# Mutating a nanobody against a Saprospiraceae YHS domain protein

A lone tryptophan lies in a loop of the site studied here, on the YHS domain protein of a Saprospiraceae bacterium. The rest of the site mixes tyrosines and leucines with lysines, glutamines and acidic residues, spread over helices and loops. All structures and outcomes below were computed, so they are predictions of binding and not measurements.

Target sequence: MHRLIYLISGLSFTMSLSFCQTSAEADFKKLNVDKNHLALRGYDPVSYFHQGPVQGNPNWTAIHAGITYLFVSGANRDTFALHPEKYVPAYGGWCAYAMSLKGQKVEVDPLTYKIVEGRLLLFYNKRATNTLKLWNQLPDPEFELLNKADDYWKKIQQDH

Starting nanobody (VHH): QVKLQESGGGLVQPGESLTLSCAVSVRISSFNIVGWYRQAPGKQREMVASIYNDGSTGYLDSVKGRFTVSRDNTKNTVKLQMNSLKPEDTAIYYCNALRLRGRKIEQYWGQGTQVTVSS

Predicted complex (target, then binder):
Amino acid sequence: MHRLIYLISGLSFTMSLSFCQTSAEADFKKLNVDKNHLALRGYDPVSYFHQGPVQGNPNWTAIHAGITYLFVSGANRDTFALHPEKYVPAYGGWCAYAMSLKGQKVEVDPLTYKIVEGRLLLFYNKRATNTLKLWNQLPDPEFELLNKADDYWKKIQQDH
Amino acid sequence: QVKLQESGGGLVQPGESLTLSCAVSVRISSFNIVGWYRQAPGKQREMVASIYNDGSTGYLDSVKGRFTVSRDNTKNTVKLQMNSLKPEDTAIYYCNALRLRGRKIEQYWGQGTQVTVSS
């Protein structure tokens, strides 16, 4: 009766799961979501890249990084689930103009948007002020505006 | 209340200069961007020159080298020096100021001043 105990002494690759305590409240304070963590006020993030923004349906839902998104169809939800990074709004869903100007989180109109280099940008639009129009009137090359907004957004995301 | 008042418009010959001034009723340093727009008859309003709170400036390509925007935080004024004026510079010029307040945007316009460059 031979009990062979095979001790497999392999390289113990301890993946240091960094105990990343990202508090859900801290992440959501950085993001333009409602009290239920709903993005885009329920507009379908995939629809922006086709025929324009359409209100999603609660029957078609996805959660990505703790954020709730609604979709007009199961097809759009499945498309999002394959590549959510392609469809999530830039800058946490905050106004791209204000982000490029000062790195400030300004509210948006989910119907005022632009697709720039494959990225969904959202803008403020109330009464006499439409920051998409202001964005398009700026003399700066658009890639420089994106670089400014990207840099500010990185600083916001790094702030704990 | 915030008020913007332009002055310095008029009728000039090609090649001449004008200085536009905009008086701002509050501290101009409270704005993130101030500047000048223009609108010719039948055209869309276009940004001509802007100055950011950090002092950097932006210009419409057709006015670069001819126009200079500046501000005076102590006098609460924005100026547009317009040199080598051309007939295509003919427009109503508007002072504009914009600031970010919390989650919102405040934007203010002057009533405009006419600049006419004879052809």
């Amino acid at each position: 009766m031979h009990r062979l105990i095979y001790l497999i002494s392999g390289l113990s690759f301890t993946m240091s799961l960094s105990f990343c305590q990202t508090s859900a409240e801290a992440d959501f304070k950085k993001l333009n979501v409602d009290k239920n963590h709903l993005a885009l006020r329920g507009y379908d993030p995939v629809s922006y890249f086709h025929q324009g923004p359409v209100q999603g349906n609660p029957n078609w839902t996805a959660i990505h990084a703790g954020i709730t998104y609604l979709f007009v169809s199961g097809a759009n939800r499945d498309t999002f689930a394959l590549h959510p990074e392609k469809y999530v709004p830039a800058y946490g869903g905050w106004c791209a103009y204000a982000m490029s100007l000062k790195g400030q989180k300004v509210e948006v109109d989910p119907l005022t948007y632009k697709i720039v280099e494959g990225r969904l940008l959202l803008f403020y639009n109330k009464r006499a002020t439409n920051t998409l129009k202001l964005w398009n009137q700026l003399p700066d090359p658009e890639f420089e505006l994106l670089n400014k907004a990207d840099d500010y957004w990185k600083k916001i995301q790094q702030d704990h | 209340q915030v008020k913007l008042q332009e002055s310095g418009g008029g009728l000039v010959q090609p090649g001449e200069s004008l200085t536009l001034s905009c008086a701002v009723s509050v501290r101009i340093s409270s704005f993130n961007i101030v500047g000048w727009y223009r609108q010719a008859p039948g055209k869309q309003r276009e940004m001509v020159a802007s100055i950011y709170n950090d002092g950097s400036t932006g210009y419409l390509d057709s006015v670069k080298g001819r126009f200079t925007v500046s501000r005076d935080n102590t006098k609460n004024t924005v100026k547009l020096q317009m040199n080598s004026l051309k007939p295509e510079d003919t427009a109503i010029y508007y002072c504009n100021a914009l600031r970010l307040r919390g989650r919102k945007i405040e934007q203010y316009w002057g009533q405009g001043t006419q600049v006419t460059v004879s052809s």

Residues are numbered sequentially along each chain, not by an antibody convention. In the starting model, the binder's CDR3 ran across the target from W94 to T131, CDR1 and CDR2 met target L101, and the framework reached target Q137 and L138. Each variant was made from, and compared with, the baseline, meaning the leading design at that point. All mutations were in the binder.

## I33L

The CDR1 mutation I33L was predicted to weaken binding. The isoleucine had rested against target L101, whereas the leucine only grazed target Y97, L101 and L138. The two side chains are isomers that branch at different carbons, so the cost probably came from shape. The baseline kept I33.

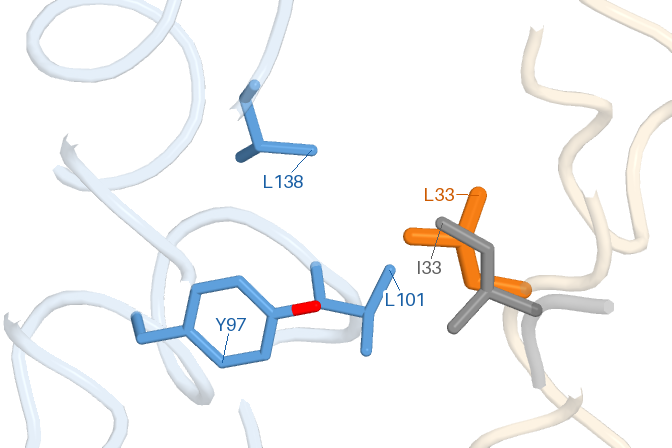
Binder mutation I33L near target Y97, L101 and L138, with the old side chain in gray, the new one in orange and target residues in blue. Only one of the repeated predictions is pictured each time, with dashes for its possible hydrogen bonds; the text counts only contacts that most of the models share.

## I105V

Predicted affinity was higher with I105V, in CDR3. The isoleucine had lain against target V106, Y124, T129 and T131, and the valine kept these partners except for V106. Valine preserves the β-branch with one carbon fewer and may have sat more comfortably among the tyrosine and threonines, although the contacts alone did not explain the gain. V105 entered the baseline.

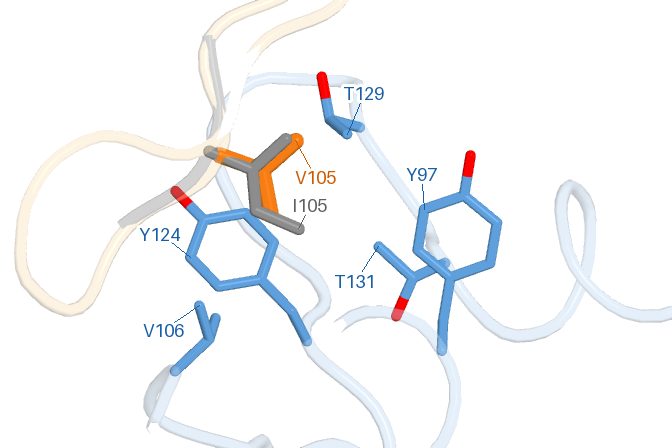
Binder mutation I105V among target Y97, V106, Y124, T129 and T131.

## R101N and R103P

Together, the CDR3 mutations R101N and R103P were strongly disfavored by the calculation. Binder position 101 only brushed target Q104, before and after. Binder R103 had leaned on target W94 and K105, hydrogen-bonded to the K105 backbone, and formed a main-chain hydrogen bond with target E107. Proline kept only the bond to E107.

The change also removed a positive charge from beside target K105, evidently without making up the loss. The contacts pointed to R103P as the likelier cause, but the pair could not separate the effects. Neither mutation was retained.

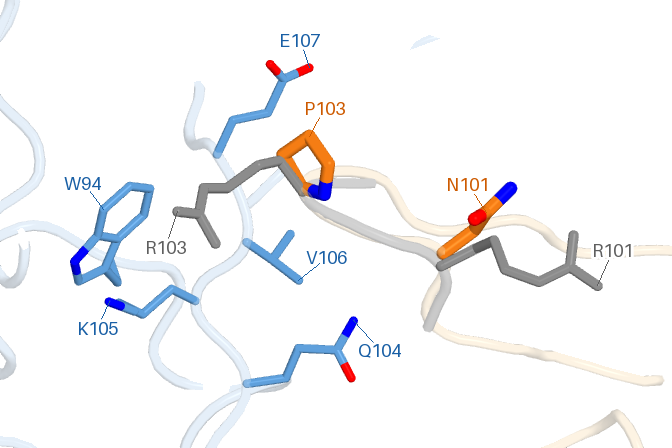
Binder mutations R103P and R101N beside target W94, Q104, K105, V106 and E107.

## I33S

I33S was predicted to destabilize the complex severely. The serine made no lasting contact with the target, giving up the isoleucine's hold on target L101, and the binder shifted its pose. A small polar side chain probably lacked the nonpolar bulk needed to seat CDR1 on this surface. The baseline was unchanged.

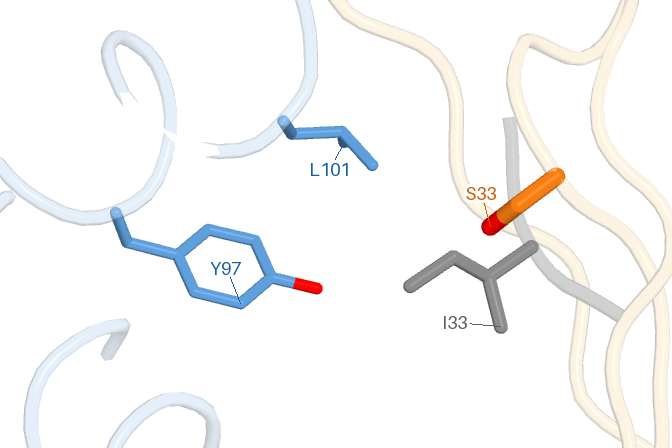
Binder mutation I33S opposite target Y97 and L101.

## G58S

In CDR2, G58S left predicted affinity about the same. The glycine had been at the margin of target P139, and the serine came lightly against both P139 and D140. Elsewhere, binder N32 lost its contact with target L101. There appeared to be room for a small side chain but little for it to gain, and G58 stayed.

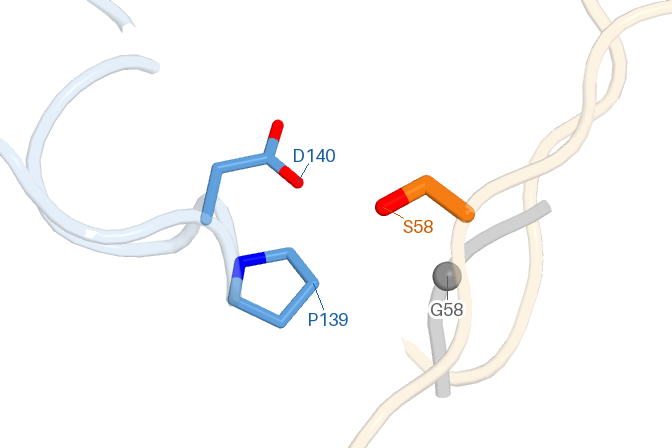
Binder mutation G58S next to target P139 and D140.

## G58E

G58E was predicted to diminish binding sharply. The variant could not be placed reliably on the target, so no contacts could be assigned to the glutamate. In the earlier pose, it would have brought a long, negative side chain near target P139 and the acidic D140. Crowding and repulsion were both plausible causes, and the mutation was discarded.

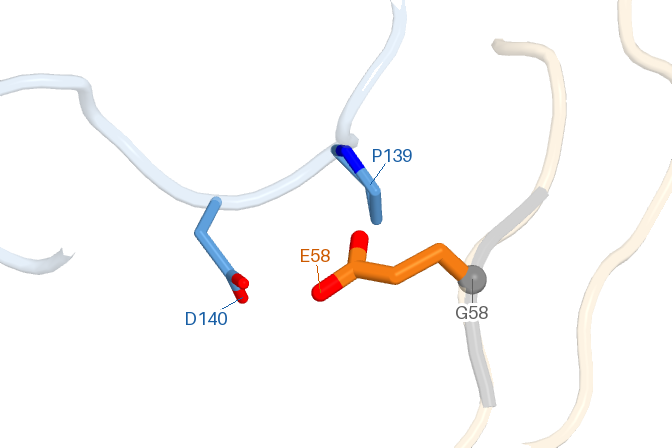
Binder mutation G58E near target P139 and D140, with the variant laid onto the earlier design's pose.

## N32D and L98I

The calculation favored the combination of N32D in CDR1 and L98I in CDR3. Like the asparagine, the aspartate lay against target L101, but it also reached target K102 and formed a salt bridge with it. Aspartate is nearly the same shape as asparagine, so it could add a complementary charge without needing more room.

In the baseline, binder L98 had only skimmed target Y97, L101 and L134, whereas I98 settled against L134. Either the ion pair or the firmer hydrophobic contact could have produced the gain. Both mutations were carried forward.

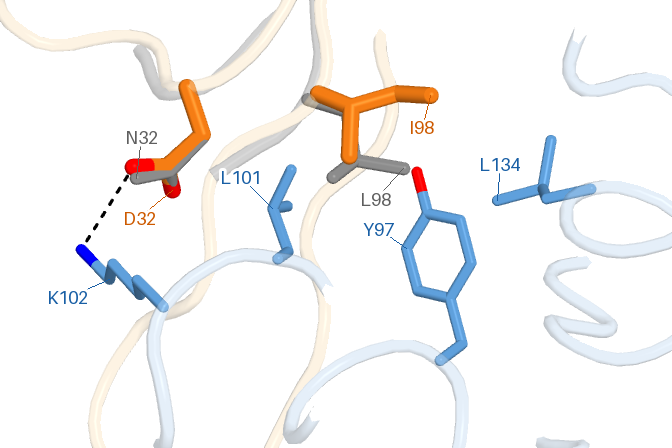
Binder mutations N32D and L98I with target Y97, L101, K102 and L134.

## R103G

On its own, R103G was predicted to weaken binding. Glycine preserved the main-chain bond to target E107 but lost the contact with target W94 and the hydrogen bond to the target K105 backbone. Neighboring binder G102 also lost its backbone bond to target Q104, while framework R45 gained one to target Q137. The arginine side chain therefore seemed to help hold this stretch of CDR3 in place, and it was kept.

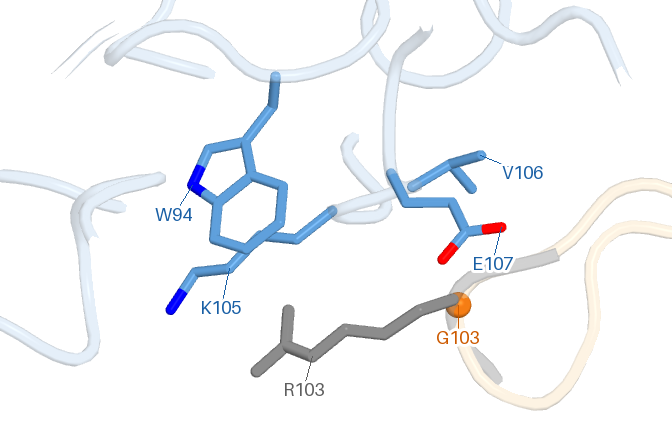
Binder mutation R103G facing target W94, K105, V106 and E107.

## G58L

Predicted affinity was much lower with G58L. The leucine pressed against target Q137 and P139, making more contact than glycine had. Since serine was tolerated here and glutamate was not, size offered the simplest common explanation: a large side chain may have kept the surrounding surfaces from fitting together. G58 remained in the baseline.

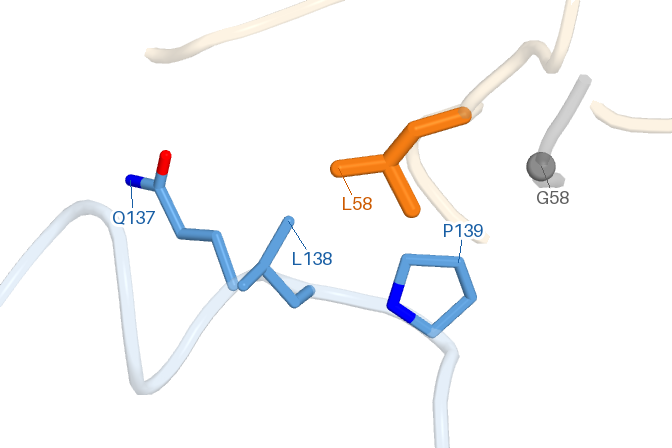
Binder mutation G58L beside target Q137, L138 and P139.

## G58A and R103E

The variant carrying G58A and R103E was disfavored by the calculation. Alanine, like serine, made only glancing contact with target P139 and D140. Glutamate at binder position 103 still lay against target W94 and kept the main-chain bond to target E107. However, it lost the hydrogen bond to the target K105 backbone and placed a negative charge near the E107 carboxylate. R103E was the more probable culprit, though it was not tested alone, and both mutations were dropped.

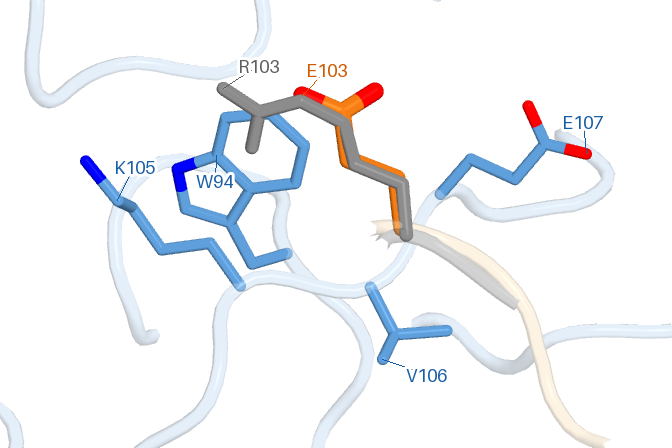
Binder mutation R103E with target W94, K105, V106 and E107.

## L100Q

The CDR3 mutation L100Q was predicted to destabilize the complex. Glutamine touched the same target residues as leucine had: A98, L101, K102 and Q104. The difference presumably lay in chemistry, because an amide set against largely nonpolar surface gives up water without finding a new hydrogen-bonding partner. The baseline retained L100.

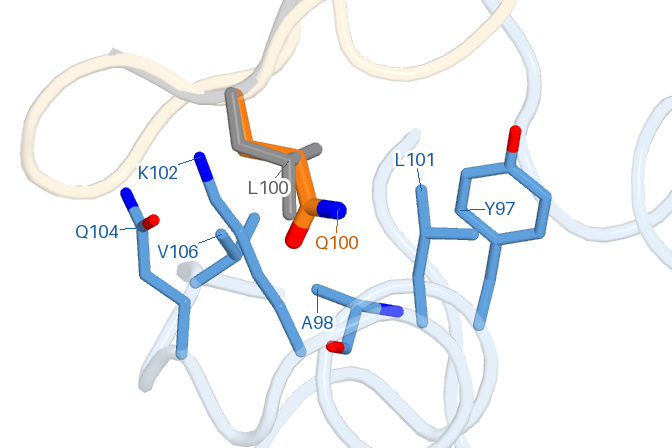
Binder mutation L100Q amid target Y97, A98, L101, K102, Q104 and V106.

## I33L with D32, I98 and V105 present

Made on the updated baseline, I33L was predicted to strengthen binding. The leucine again traded the isoleucine's contact with target L101 for faint ones with target Y97, L101 and L138. This time, binder Y37 came against target Q137, binder M47 met target L138, and binder Y52 formed a hydrogen bond with target D140. Binder D32 lost its contact with target L101.

The benefit thus appeared to be indirect, with leucine letting the framework and CDR2 settle onto the target. The same mutation had been disfavored in the starting design, so its effect depended on the changes made since, although which of them mattered was not resolved. L33 joined the baseline.

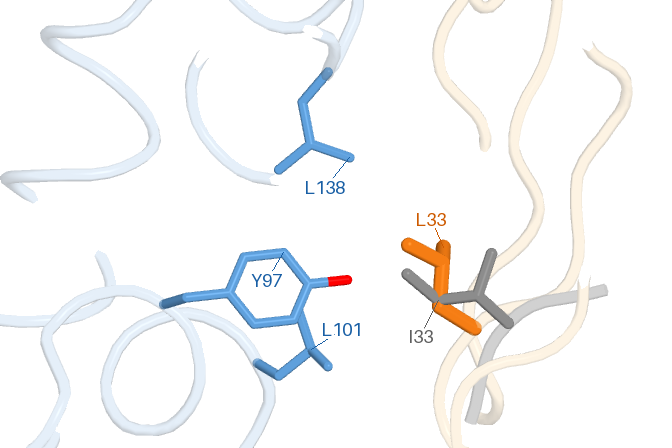
Binder mutation I33L in the updated baseline, near target Y97, L101 and L138.

## Y52R

The calculation was essentially indifferent to Y52R in CDR2. The tyrosine had lain against target D140 and hydrogen-bonded to it. Arginine formed a salt bridge with D140 and touched target L101, as binder L33 now did too, but it also brought its charge close to target K148. Attraction and repulsion may have roughly cancelled, and Y52 was kept.

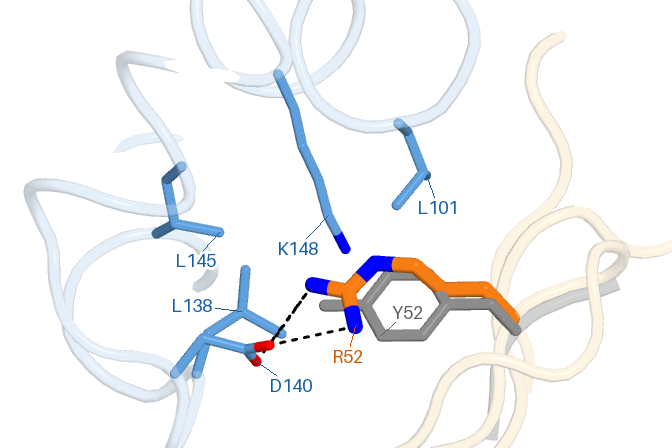
Binder mutation Y52R among target L101, L138, D140, L145 and K148.

## L33K and R103K

L33K combined with R103K was predicted to diminish binding greatly. Binder K33 only grazed target Y97 and L138, putting a charge into nonpolar surroundings, while binder D32 regained its contact with target L101. Binder K103 kept target W94 and the main-chain bond to target E107, but lost both the contact with target K105 and the hydrogen bond to its backbone.

Lysine preserves arginine's charge but lacks its flat guanidinium group, which may have been needed for that bond. Either mutation could have been costly, and neither was adopted.

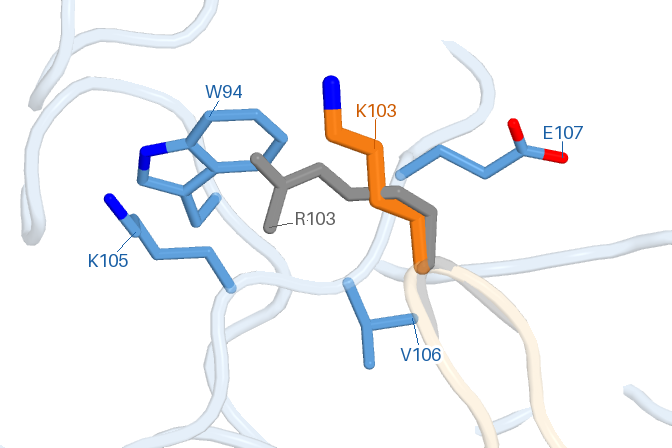
Binder mutation R103K beside target W94, K105, V106 and E107.

## R101L

Predicted affinity hardly moved with R101L. Arginine and leucine alike made only slight contact with target Q104, suggesting that this CDR3 side chain contributed little to the interface. That indirectly supported proline as the main problem in the earlier R101N and R103P pair. The baseline kept R101.

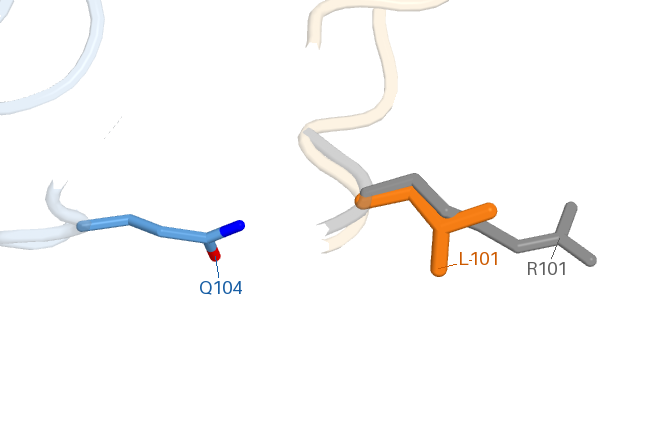
Binder mutation R101L near target Q104.

## Y52W and L100F

Introduced together, Y52W and L100F were predicted to weaken binding substantially. The tryptophan spread over target L101, D140, L145 and K148 but lost the tyrosine's hydrogen bond to D140. The phenylalanine kept the leucine's partners and added target Y97 and V106, while binder I98 came away from target L134.

The larger rings touched more of the target yet may have wedged the binder out of its preferred fit. Their separate contributions were unknown, and both were rejected.

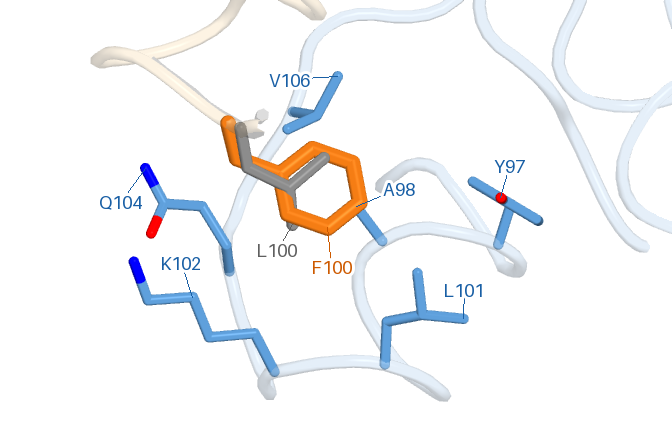
Binder mutation L100F with target Y97, A98, L101, K102, Q104 and V106.

## D32Y

Predicted affinity was lower with D32Y. The tyrosine lay against target L101 and K102, replacing the salt bridge to K102 with a hydrogen bond. Binder L33 gained contact with target L101 and binder V105 with target V106, but binder L100 lost target K102. The result suggested that a compact negative charge suited this lysine better than a bulky neutral ring, and D32 was retained.

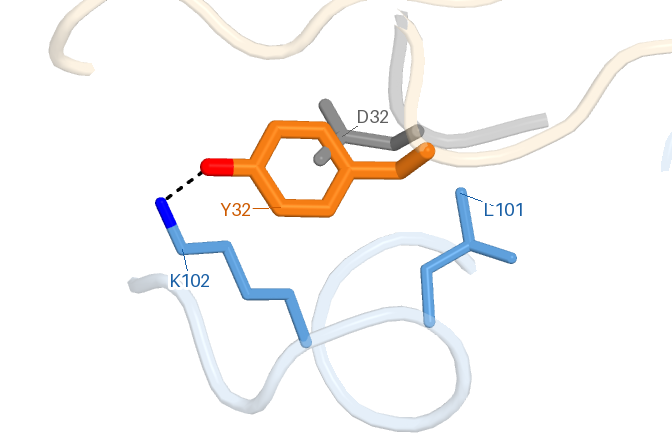
Binder mutation D32Y next to target L101 and K102.

## The resulting design

The best design overall carried N32D, I33L, L98I and I105V. Its predicted affinity was much higher than that of the starting nanobody, and its interface was modelled with confidence.

Final sequence: QVKLQESGGGLVQPGESLTLSCAVSVRISSFDLVGWYRQAPGKQREMVASIYNDGSTGYLDSVKGRFTVSRDNTKNTVKLQMNSLKPEDTAIYYCNAIRLRGRKVEQYWGQGTQVTVSS

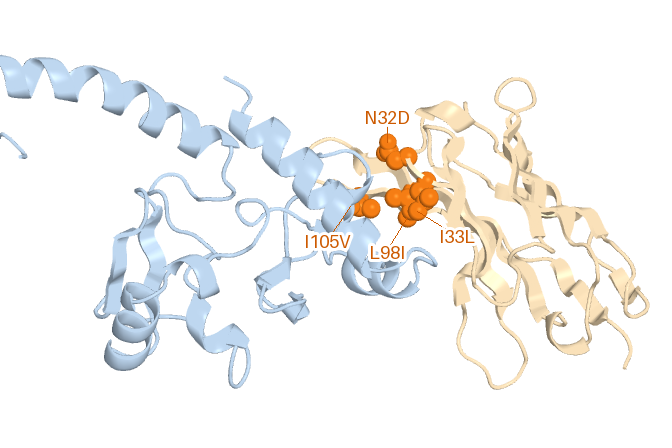
The whole final complex, with the target in pale blue, the binder in pale orange and the side chains that differ from the start as orange spheres.

## What the target wants from a binder

The predictions favored an interface carried largely by CDR3, with medium-sized aliphatic side chains on the nonpolar patches. These were binder L100 against target A98, L101, K102 and Q104, binder I98 against target Y97 and L134, and binder V105 against target Y124, T129 and T131. Arginine was preferred at binder position 103, where it lay on target W94 and bonded to the target K105 backbone, and every variant that replaced it fared worse. Binder G102 and K104 added a backbone bond to target Q104 and a salt bridge to target E107, though neither was varied.

Outside CDR3, the predictions favored aspartate at binder position 32, paired with target K102, and a branched hydrophobic residue at 33, with leucine preferred only in the later background. Binder position 52 accepted tyrosine or arginine, each able to bond with target D140. Framework Y37 and M47 covered target Q137 to P139, and binder position 101 tolerated leucine as well as arginine.

The calculations argued against anything large at binder position 58, where glycine or serine sufficed, and against serine at 33 or glutamine at 100. They also disfavored tyrosine at 32 and larger rings introduced together at 52 and 100. On this target, touching more residues was no guarantee of higher predicted affinity.